The starting design was a nanobody, a single antibody domain of 120 residues, set against an Hpt domain protein from the bacterium Bermanella. Hpt domains are known for passing phosphoryl groups along bacterial signalling relays. Structures and outcomes alike were computed: every shift in binding reported here was a prediction, and none was measured. Residues are numbered sequentially along each chain, not by an antibody scheme.

Target sequence: MSSIDQHQMSELKEIMEDDFQDLIDTYLRDTERKLSDIQQALDAGDSQKVGELAHSLKGASANICALPLSELCATLERQGKSNDLQSSPQILQSIQTEYQSVKTALNQL

Starting design: QVKLQQSGGGLVQPGGSLRLSCAASESISSKVFMGWYRQAPGNQRELVATITGKGRIKYADSVKGRFTISRDNAKNTVYLQMNNLEPGDTAVYYCNLFSYSDDEGLQDYWGQGTQVTVSS

In silico complex, binder last:
């Protein structure tokens, strides 16, 4: 499965017109900040904060057609909401790896 | 957090009209994109119409010429005027606001949904 759904992305680009690059730049900046915040929350054992940040990334990633990344964020969100962070470090690592694929794909648009 | 309050909807006969409203709790900036989606039972949610903060509008092919999206920035409200309604328009209609402002990053807000039923 592609990190970015190209058909959905083409539709998004059409709707956004000259604002498209601003949207992409905002997503990249916001996501890198939130990934750092998730790592800090995880280190602190703050499961509620992990869940809130993961929820935000899930929505943002879906809106820029990064569905595999969005699904990984949904997993982390569920772990935060259930106060069960045992496998959250591994999920965060998967999120960071998938994000790099997304970032590469977005930079080639 | 932005909250979206929907109003309008209801039961109408084929050929009739309805107007949906969606009021945002905060000012609508130019770095937003608002829209209406609908979902009939057993179906995926589908795009109906979108309007950007700069006023650019797109419609789904199935509603072109019958539906009109508009906004009133002074009231932080987006509208969907639905004319010449058909039974196939029956669905729950959701308002969506998607913000990409630098201060807040990407934010995705949904209204509570309103039922539109087109039946004789």
């Amino acid at each position: 499965m592609s990190s970015i759904d190209q058909h959905q992305m083409s539709e998004l680009k059409e709707i956004m017109e000259d604002d498209f690059q601003d949207l992409i730049d905002t997503y990249l900046r916001d996501t890198e900040r939130k990934l750092s915040d998730i790592q800090q929350a995880l280190d602190a054992g703050d499961s509620q904060k992990v869940g809130e940040l993961a929820h935000s990334l899930k929505g943002a990633s879906a809106n820029i057609c990064a569905l595999p990344l969005s699904e990984l964020c949904a997993t982390l969100e569920r772990q935060g909401k259930s106060n069960d962070l045992q496998s959250s470090p591994q999920i965060l690592q998967s999120i960071q790896t998938e994000y790099q694929s997304v970032k590469t794909a977005l930079n080639q648009l | 957090q932005v909250k979206l309050q929907q109003s309008g909807g209801g039961l109408v006969q084929p050929g009739g009209s309805l107007r949906l409203s969606c009021a945002a709790s905060e000012s609508i900036s130019s770095k937003v994109f608002m829209g209406w989606y609908r979902q009939a039972p057993g179906n995926q949610r589908e795009l109906v119409a979108t309007i950007t903060g700069k006023g650019r509008i797109k419609y789904a092919d199935s509603v072109k010429g019958r539906f009109t999206i508009s906004r009133d920035n002074a009231k932080n409200t987006v509208y969907l005027q639905m004319n010449n309604l058909e039974p196939g328009d029956t669905a729950v209609y959701y308002c969506n606001l998607f913000s990409y402002s630098d201060d807040e990053g990407l934010q995705d807000y949904w209204g509570q949904g309103t039922q539109v039923t087109v039946s004789s």

In the model, the nanobody sat across a largely helical face of the target, one that mixed acidic residues with a greasy strip. All three binding loops took part. In CDR1, the binder's Lys31 formed a salt bridge with the target's Asp22. In CDR2, Lys54 paired with target Asp19, Arg56 reached the target's Glu17, Asp18 and Asp19 and also bonded to the backbone of its Met16, and Lys58 lay against target Glu14 and Ile15. CDR3 supplied most of the nonpolar contact: Phe98 met the target's Leu23 and Asn63, Tyr100 met Met16 and Leu23, and Leu106 met Leu23, Tyr27 and Ala60. Asp102, also in CDR3, hydrogen-bonded to target Thr26 and formed a salt bridge with target Arg29. This design was the first incumbent, the running best against which each mutant was compared.

The first mutant carried D102E, in CDR3. Within the binding region of the binder, this mutation was predicted to favor binding to the target, and it became the incumbent. Asp102 had bonded to the target's Thr26 and Arg29. Glu102 kept the salt bridge with Arg29 but lost the bond to Thr26 and came close to Asp22, a like charge. Elsewhere, the binder's Phe33 gained contact with target Leu12, and Leu106 with target Asp30. The longer acid probably still suited Arg29, though its own contacts did not account for the gain.

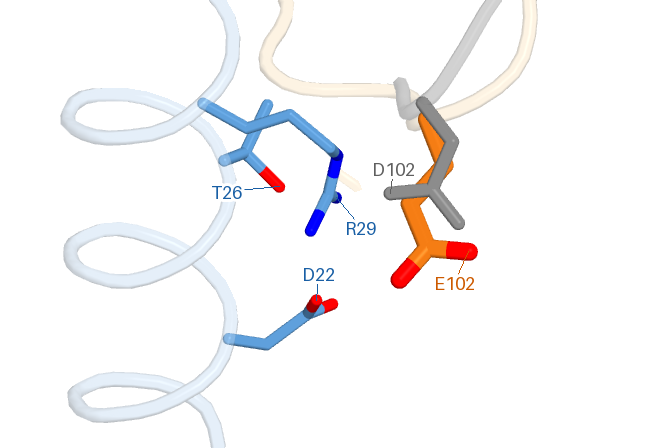
Close-up of D102E with the target's Asp22, Thr26 and Arg29, the old side chain in gray, the new one in orange and the target's residues in blue. Each close-up shows one of several predicted models, with close polar atoms joined by dashes; the description keeps to bonds found in a majority of the models.

The next mutant carried E104Q, also in CDR3. What the mutation did, basically, was reduce predicted binding, and the incumbent stood. Neither Glu104 nor Gln104 held a steady contact with the target. The change removed a negative charge while keeping a side chain of similar size, but the contacts offered no explanation for the loss.

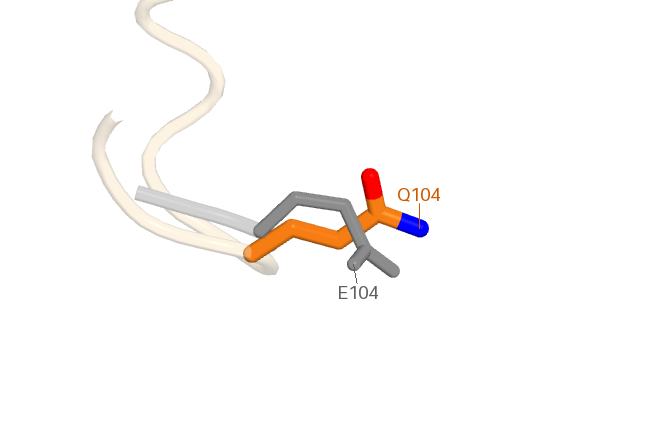
Close-up of E104Q, with no target residue close enough to be drawn.

S29D followed, in CDR1. Against the incumbent, the S29D mutant lost on predicted affinity and was not carried forward. Residue 29 touched nothing on the target, either as serine or as aspartate. Around it, the binder's Lys54 gained a salt bridge with target Asp18, while Leu106 picked up target Leu23 and let go of Asp30. One plausible reason for the loss is that the mutation added negative charge to a binder facing an acidic surface.

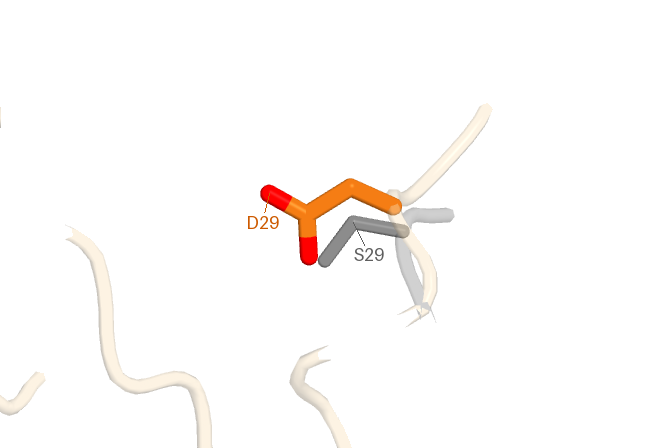
Close-up of S29D, with no target residue close enough to be drawn.

A double mutant, F33Y+E104Q, paired a CDR1 mutation with one in CDR3. It was predicted to leave this binder less able to bind the target, so the incumbent remained. Phe33 had lain against the target's Leu12, Met16 and Leu23; Tyr33 met Ile15 and Met16 instead. Residue 104 again had no steady contact. The added hydroxyl may have sat poorly among nonpolar neighbors, but E104Q had already lost on its own against this same incumbent, so the result could not be pinned on F33Y.

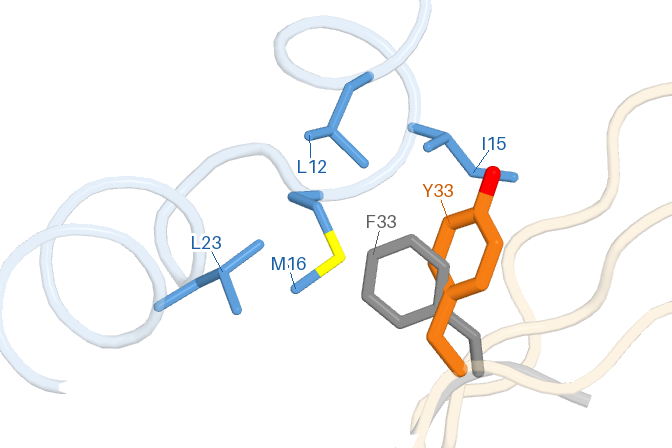
Close-up of F33Y with the target's Leu12, Ile15, Met16 and Leu23.

Another double mutant, S29D+Y100R, joined CDR1 and CDR3 mutations. For this pair, predicted binding to the target was higher, and both mutations were carried forward. Tyr100 had rested on the target's Met16 and Leu23; Arg100 formed a salt bridge with Asp22 and a hydrogen bond to Thr26. Asp29 still touched nothing. The binder's Lys31 gave up its own salt bridge with Asp22, Val32 gained Met16 and Leu23, and Phe33 moved from Leu12 and Met16 to Asn63. A positive charge beside Asp22 is a likely contributor. Because S29D alone had lost against the same incumbent, the gain probably came from Y100R or from the pairing, but Y100R was not tried alone.

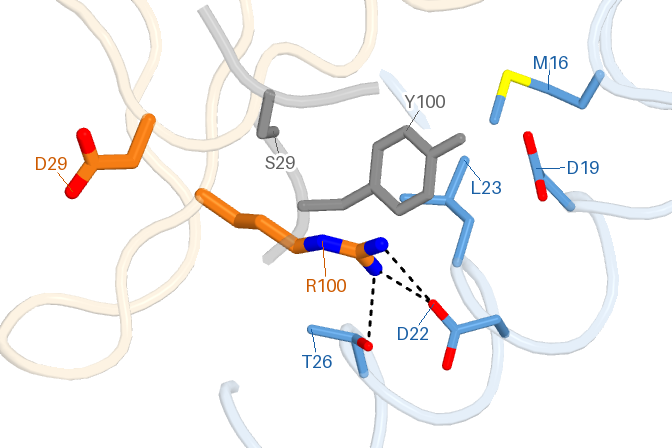
Close-up of S29D+Y100R with the target's Met16, Asp19, Asp22, Leu23 and Thr26.

F33Y was then tried by itself in CDR1. The predicted binding call for this mutant against the target was no change, and the incumbent was kept. Phe33 had been packed against the target's Asn63, and Tyr33 formed a hydrogen bond to that residue instead. The binder's Arg56 also gained a bond to the backbone of target Met16. Beside a polar asparagine, the ring with a hydroxyl and the ring without one were apparently interchangeable.

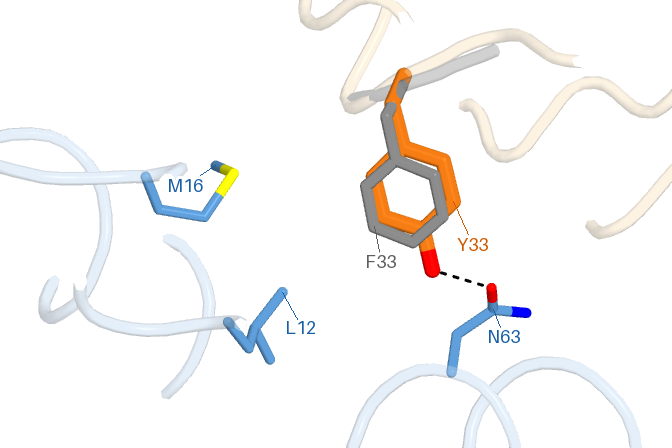
Close-up of F33Y with the target's Leu12, Met16 and Asn63.

The next mutant carried K31F, in CDR1. Within the binding region, the mutation was predicted to favor binding to the target, and it entered the incumbent. Lys31 had already lost its partner, Asp22, when Arg100 arrived, and Phe31 made no steady contact either. The swap exchanged a charged side chain for an aromatic one, but the modelled contacts did not show why that should have helped.

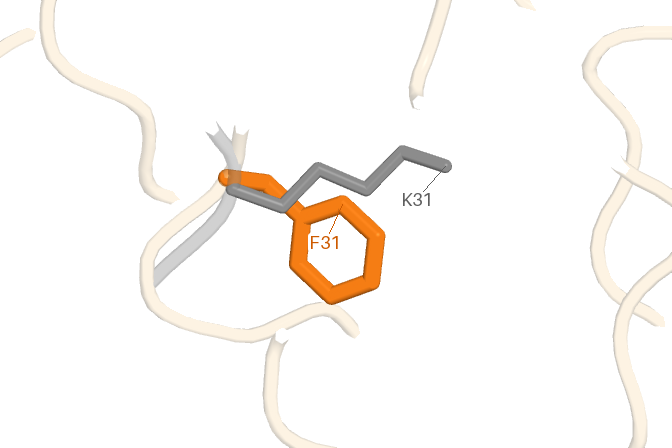
Close-up of K31F, with no target residue close enough to be drawn.

E104Q was tried again in CDR3, now on the changed background. What it did, basically, was leave predicted binding as it was, and the incumbent stood. In this model the backbone of Glu104 hydrogen-bonded to the target's Lys34, and the backbone of Gln104 did the same. Since the bond did not depend on the side chain, losing the acid probably mattered little here.

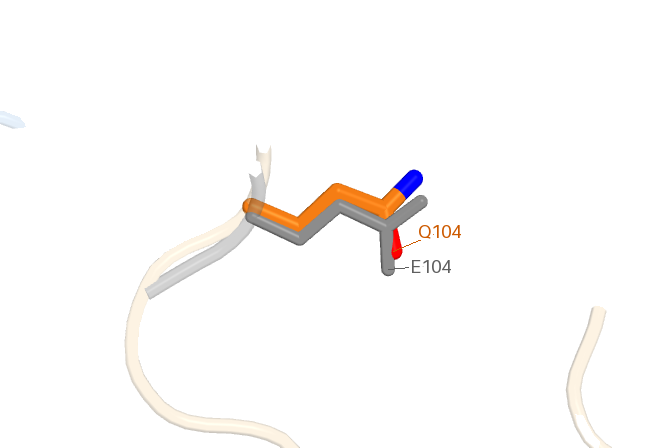
Close-up of E104Q on the later background, with no target residue close enough to be drawn.

K58Y came next, in CDR2. Against the incumbent, the K58Y mutant won on predicted affinity, and the mutation was carried forward. Lys58 had touched only the target's Glu11. Tyr58 lay against Glu11, Glu14 and Ile15 and added a hydrogen bond to Glu11. Tyrosine probably suited this mixed spot because its ring could cover nonpolar surface while its hydroxyl remained available for polar contact.

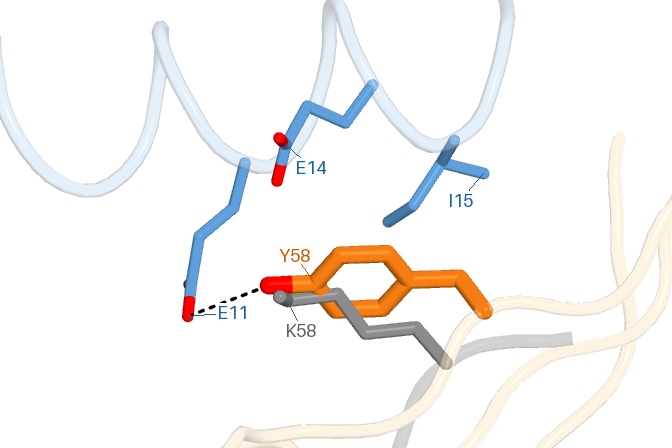
Close-up of K58Y with the target's Glu11, Glu14 and Ile15.

A further mutant carried E104Y, in CDR3. It was predicted to leave this binder just as able to bind the target, and the incumbent was kept. The backbone bond from residue 104 to the target's Lys34 survived the change from a small acid to a bulky aromatic. As with glutamine, the side chain itself seemed to count for little on this background.

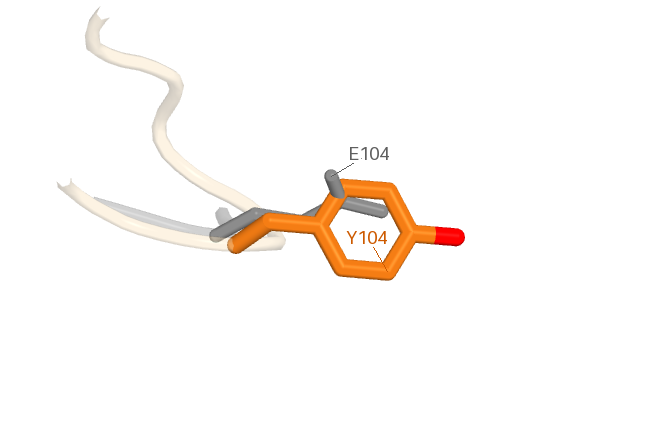
Close-up of E104Y, with no target residue close enough to be drawn.

Y58G returned to CDR2. For this mutant, predicted binding to the target was lower, and Tyr58 stayed in the incumbent. The tyrosine had held the target's Glu11, Glu14 and Ile15, with a hydrogen bond to Glu11; Gly58 kept no more than a marginal touch on Ile15. Glycine has no side chain with which to fill the space, which probably explains the loss.

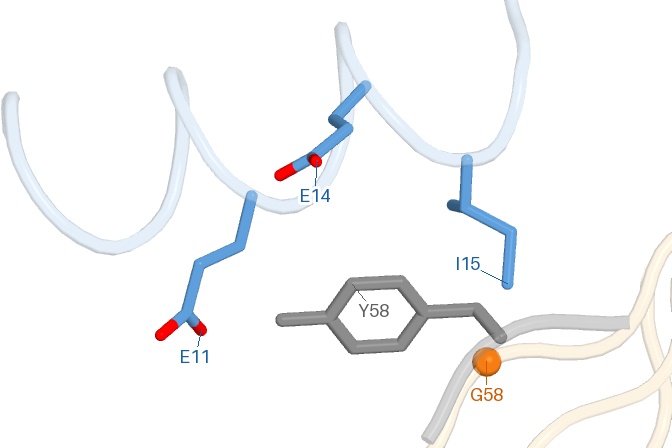
Close-up of Y58G with the target's Glu11, Glu14 and Ile15.

R100Q was tried in CDR3. The predicted binding call for R100Q against the target was no change, and the incumbent stood. Arg100 had formed a salt bridge with the target's Asp22. Gln100 lost it and made only slight contact with Thr26. An uncharged polar side chain was evidently tolerated in the model, so the salt bridge may have been worth less than it appeared.

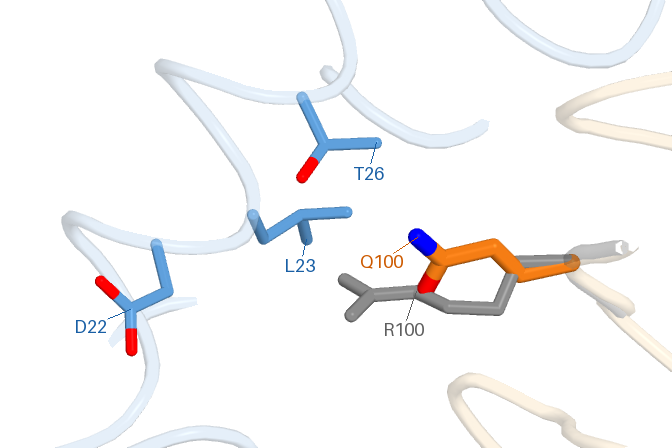
Close-up of R100Q with the target's Asp22, Leu23 and Thr26.

R100L tested the same CDR3 position. Within the binding region, this mutation was predicted to disfavor binding to the target strongly, and it was not kept. Leu100 gave up the salt bridge with Asp22 and packed against the target's Asp22, Leu23 and Thr26. Its neighbors shifted too: the binder's Phe33 exchanged target Asn63 for Ile15, Phe98 exchanged Ala60 for Met16, Val32 lost Leu23, and Arg56 gained a bond to the backbone of Glu14. More contact did not mean a better prediction; a purely nonpolar side chain probably suited the acidic Asp22 poorly.

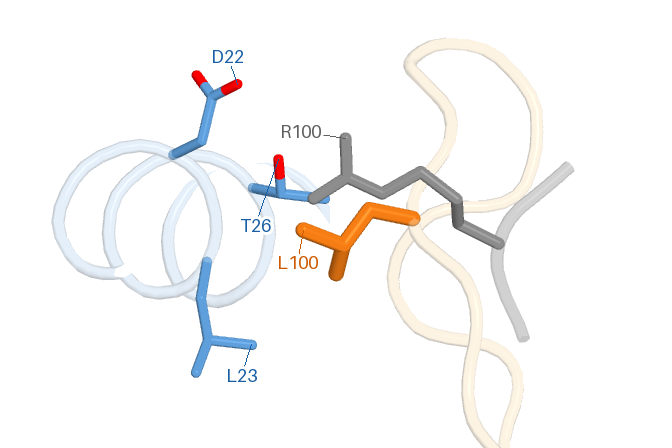
Close-up of R100L with the target's Asp22, Leu23 and Thr26.

K54D reversed a charge in CDR2. What K54D did, basically, was reduce predicted binding, by a large margin, and the incumbent was retained. Lys54 had packed against the target's Asp19 and formed a salt bridge with it, whereas Asp54 placed a second negative charge nearby. The binder's Arg56 also lost its packing on target Glu17, and Leu106 its contact with Asp30. Repulsion between like charges is the likeliest reason.

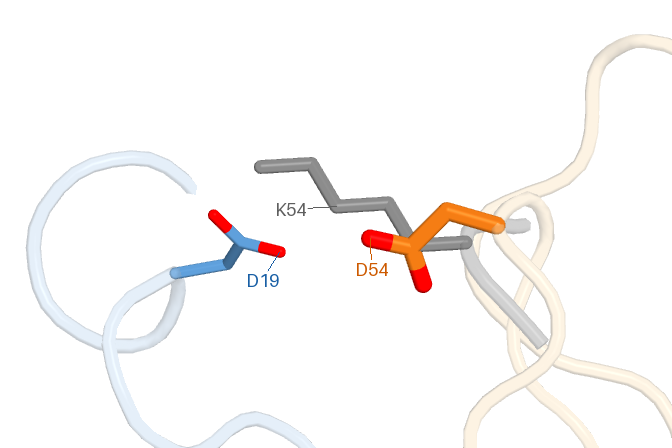
Close-up of K54D with the target's Asp19.

T52G+R56Q altered two CDR2 positions together. Against the incumbent, this double mutant lost heavily on predicted affinity and was set aside. Thr52 had rested on the target's Ile15, a contact that Gly52 could not make. Arg56 had packed on Glu17 and formed a salt bridge with it; Gln56 kept the packing and gained hydrogen bonds to Asp19 and to the backbone of Met16, but lost the salt bridge. The binder's Phe33 also gained Ile15. Lost bulk and lost charge could each have contributed, and nothing separated the two.

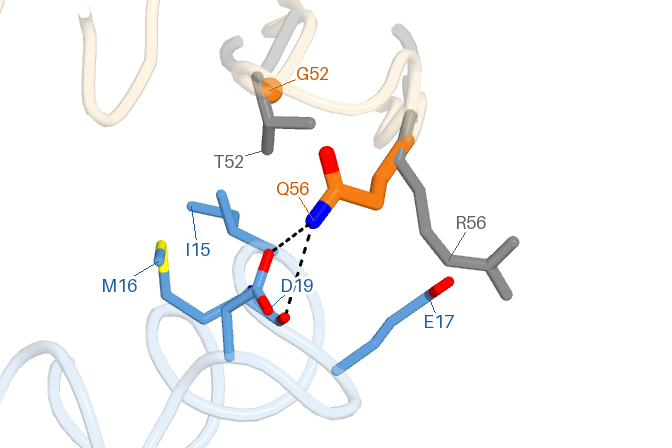
Close-up of T52G+R56Q with the target's Ile15, Met16, Glu17 and Asp19.

R100N went back to CDR3. It was predicted to leave this binder just as able to bind the target, and Arg100 was retained. Asn100 lost the salt bridge with the target's Asp22 and only grazed Thr26, much as glutamine had. A shorter polar side chain was thus tolerated as well, which fits the view that polarity mattered more here than a full charge.

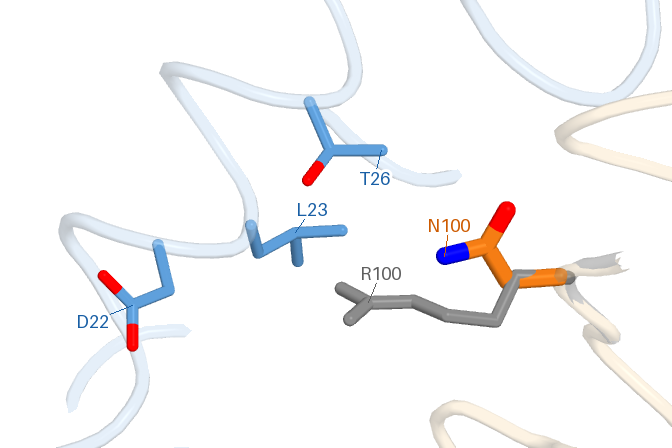
Close-up of R100N with the target's Asp22, Leu23 and Thr26.

L106A cut back a CDR3 side chain. For L106A, predicted binding to the target was far lower, and the incumbent stood. Leu106 had packed against the target's Thr26, Tyr27, Asp30 and Ala60, while its backbone bonded to Lys34 and Ser56. The mutant's placement was too uncertain for the contacts of Ala106 to be read. Alanine's much smaller side chain probably left the greasy pocket underfilled.

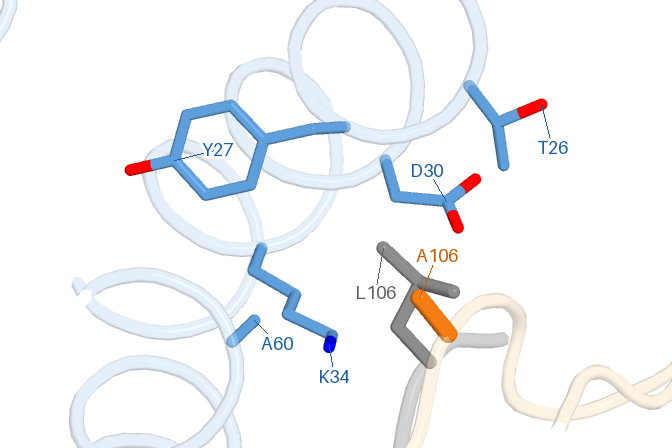
Close-up of L106A with the target's Thr26, Tyr27, Asp30, Lys34 and Ala60.

F98M changed another CDR3 residue. The predicted binding call for F98M against the target was a large loss, and Phe98 was kept. The phenylalanine had packed against the target's Ala60 and Asn63. No reliable placement emerged for the mutant, so what Met98 touched could not be said. Methionine is also nonpolar but lacks an aromatic ring, and the flat, rigid ring was probably what this spot needed.

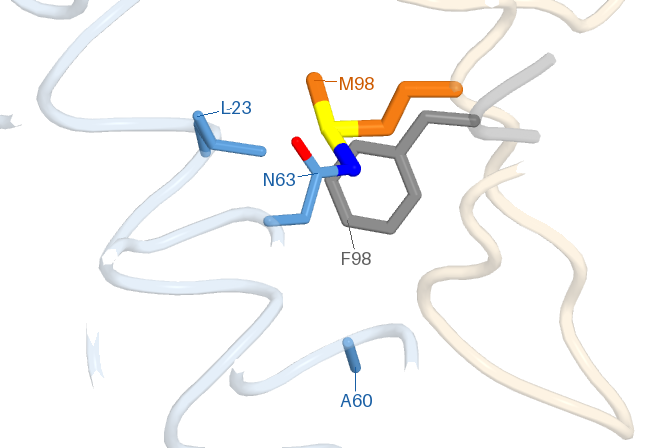
Close-up of F98M with the target's Leu23, Ala60 and Asn63.

The incumbent left standing, and so the best design overall, was the one completed by K58Y. It carried S29D, K31F, K58Y, Y100R and D102E, and was predicted to bind far better than the starting design.

Best design: QVKLQQSGGGLVQPGGSLRLSCAASESIDSFVFMGWYRQAPGNQRELVATITGKGRIYYADSVKGRFTISRDNAKNTVYLQMNNLEPGDTAVYYCNLFSRSEDEGLQDYWGQGTQVTVSS

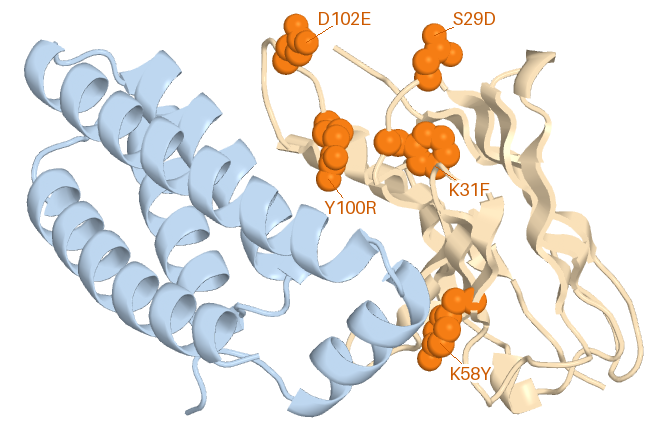
The whole complex of the best design, with the target in pale blue, the binder in pale orange and the side chains that differ from the start shown as orange spheres.

The model of this complex was a confident one, and it showed what the target appeared to want: positive charge toward its acidic residues, and well-filled nonpolar contact beside them. In CDR2, the predictions favored a lysine at 54, facing the target's Asp19, and clearly disfavored an acid there. Arg56, paired with Glu17, and Thr52, resting on Ile15, looked worth keeping, although they were only tested together. Position 58 favored tyrosine, which covered Glu11, Glu14 and Ile15, over both lysine and glycine.

In CDR3, Leu106 and Phe98 appeared to anchor the interface. The first called for a bulky nonpolar side chain over the target's Thr26, Tyr27 and Ala60, the second for an aromatic ring against Ala60 and Asn63; trimming the one or replacing the other with methionine was predicted to be costly. Position 100, near Asp22, accepted arginine, glutamine or asparagine equally well but not leucine. Position 104 was bound through its backbone and tolerated several side chains on the later background, though E104Q had looked harmful earlier. Glutamate was favored over aspartate at 102, for reasons the contacts left open, and its salt bridge with Arg29 was not among the contacts of the best design.

CDR1 gave softer lessons. Val32 packed on Met16 and Leu23, but was never varied. Position 33 took phenylalanine or tyrosine equally well when tested alone. Phenylalanine was favored at 31 without a visible reason, and S29D, unhelpful by itself, was carried only alongside Y100R. Overall, the predictions favored keeping the lysine and arginine of CDR2 and the large nonpolar residues of CDR3, and avoiding three things: acids facing the target's acids, a greasy side chain beside Asp22, and small residues where the surface needs filling.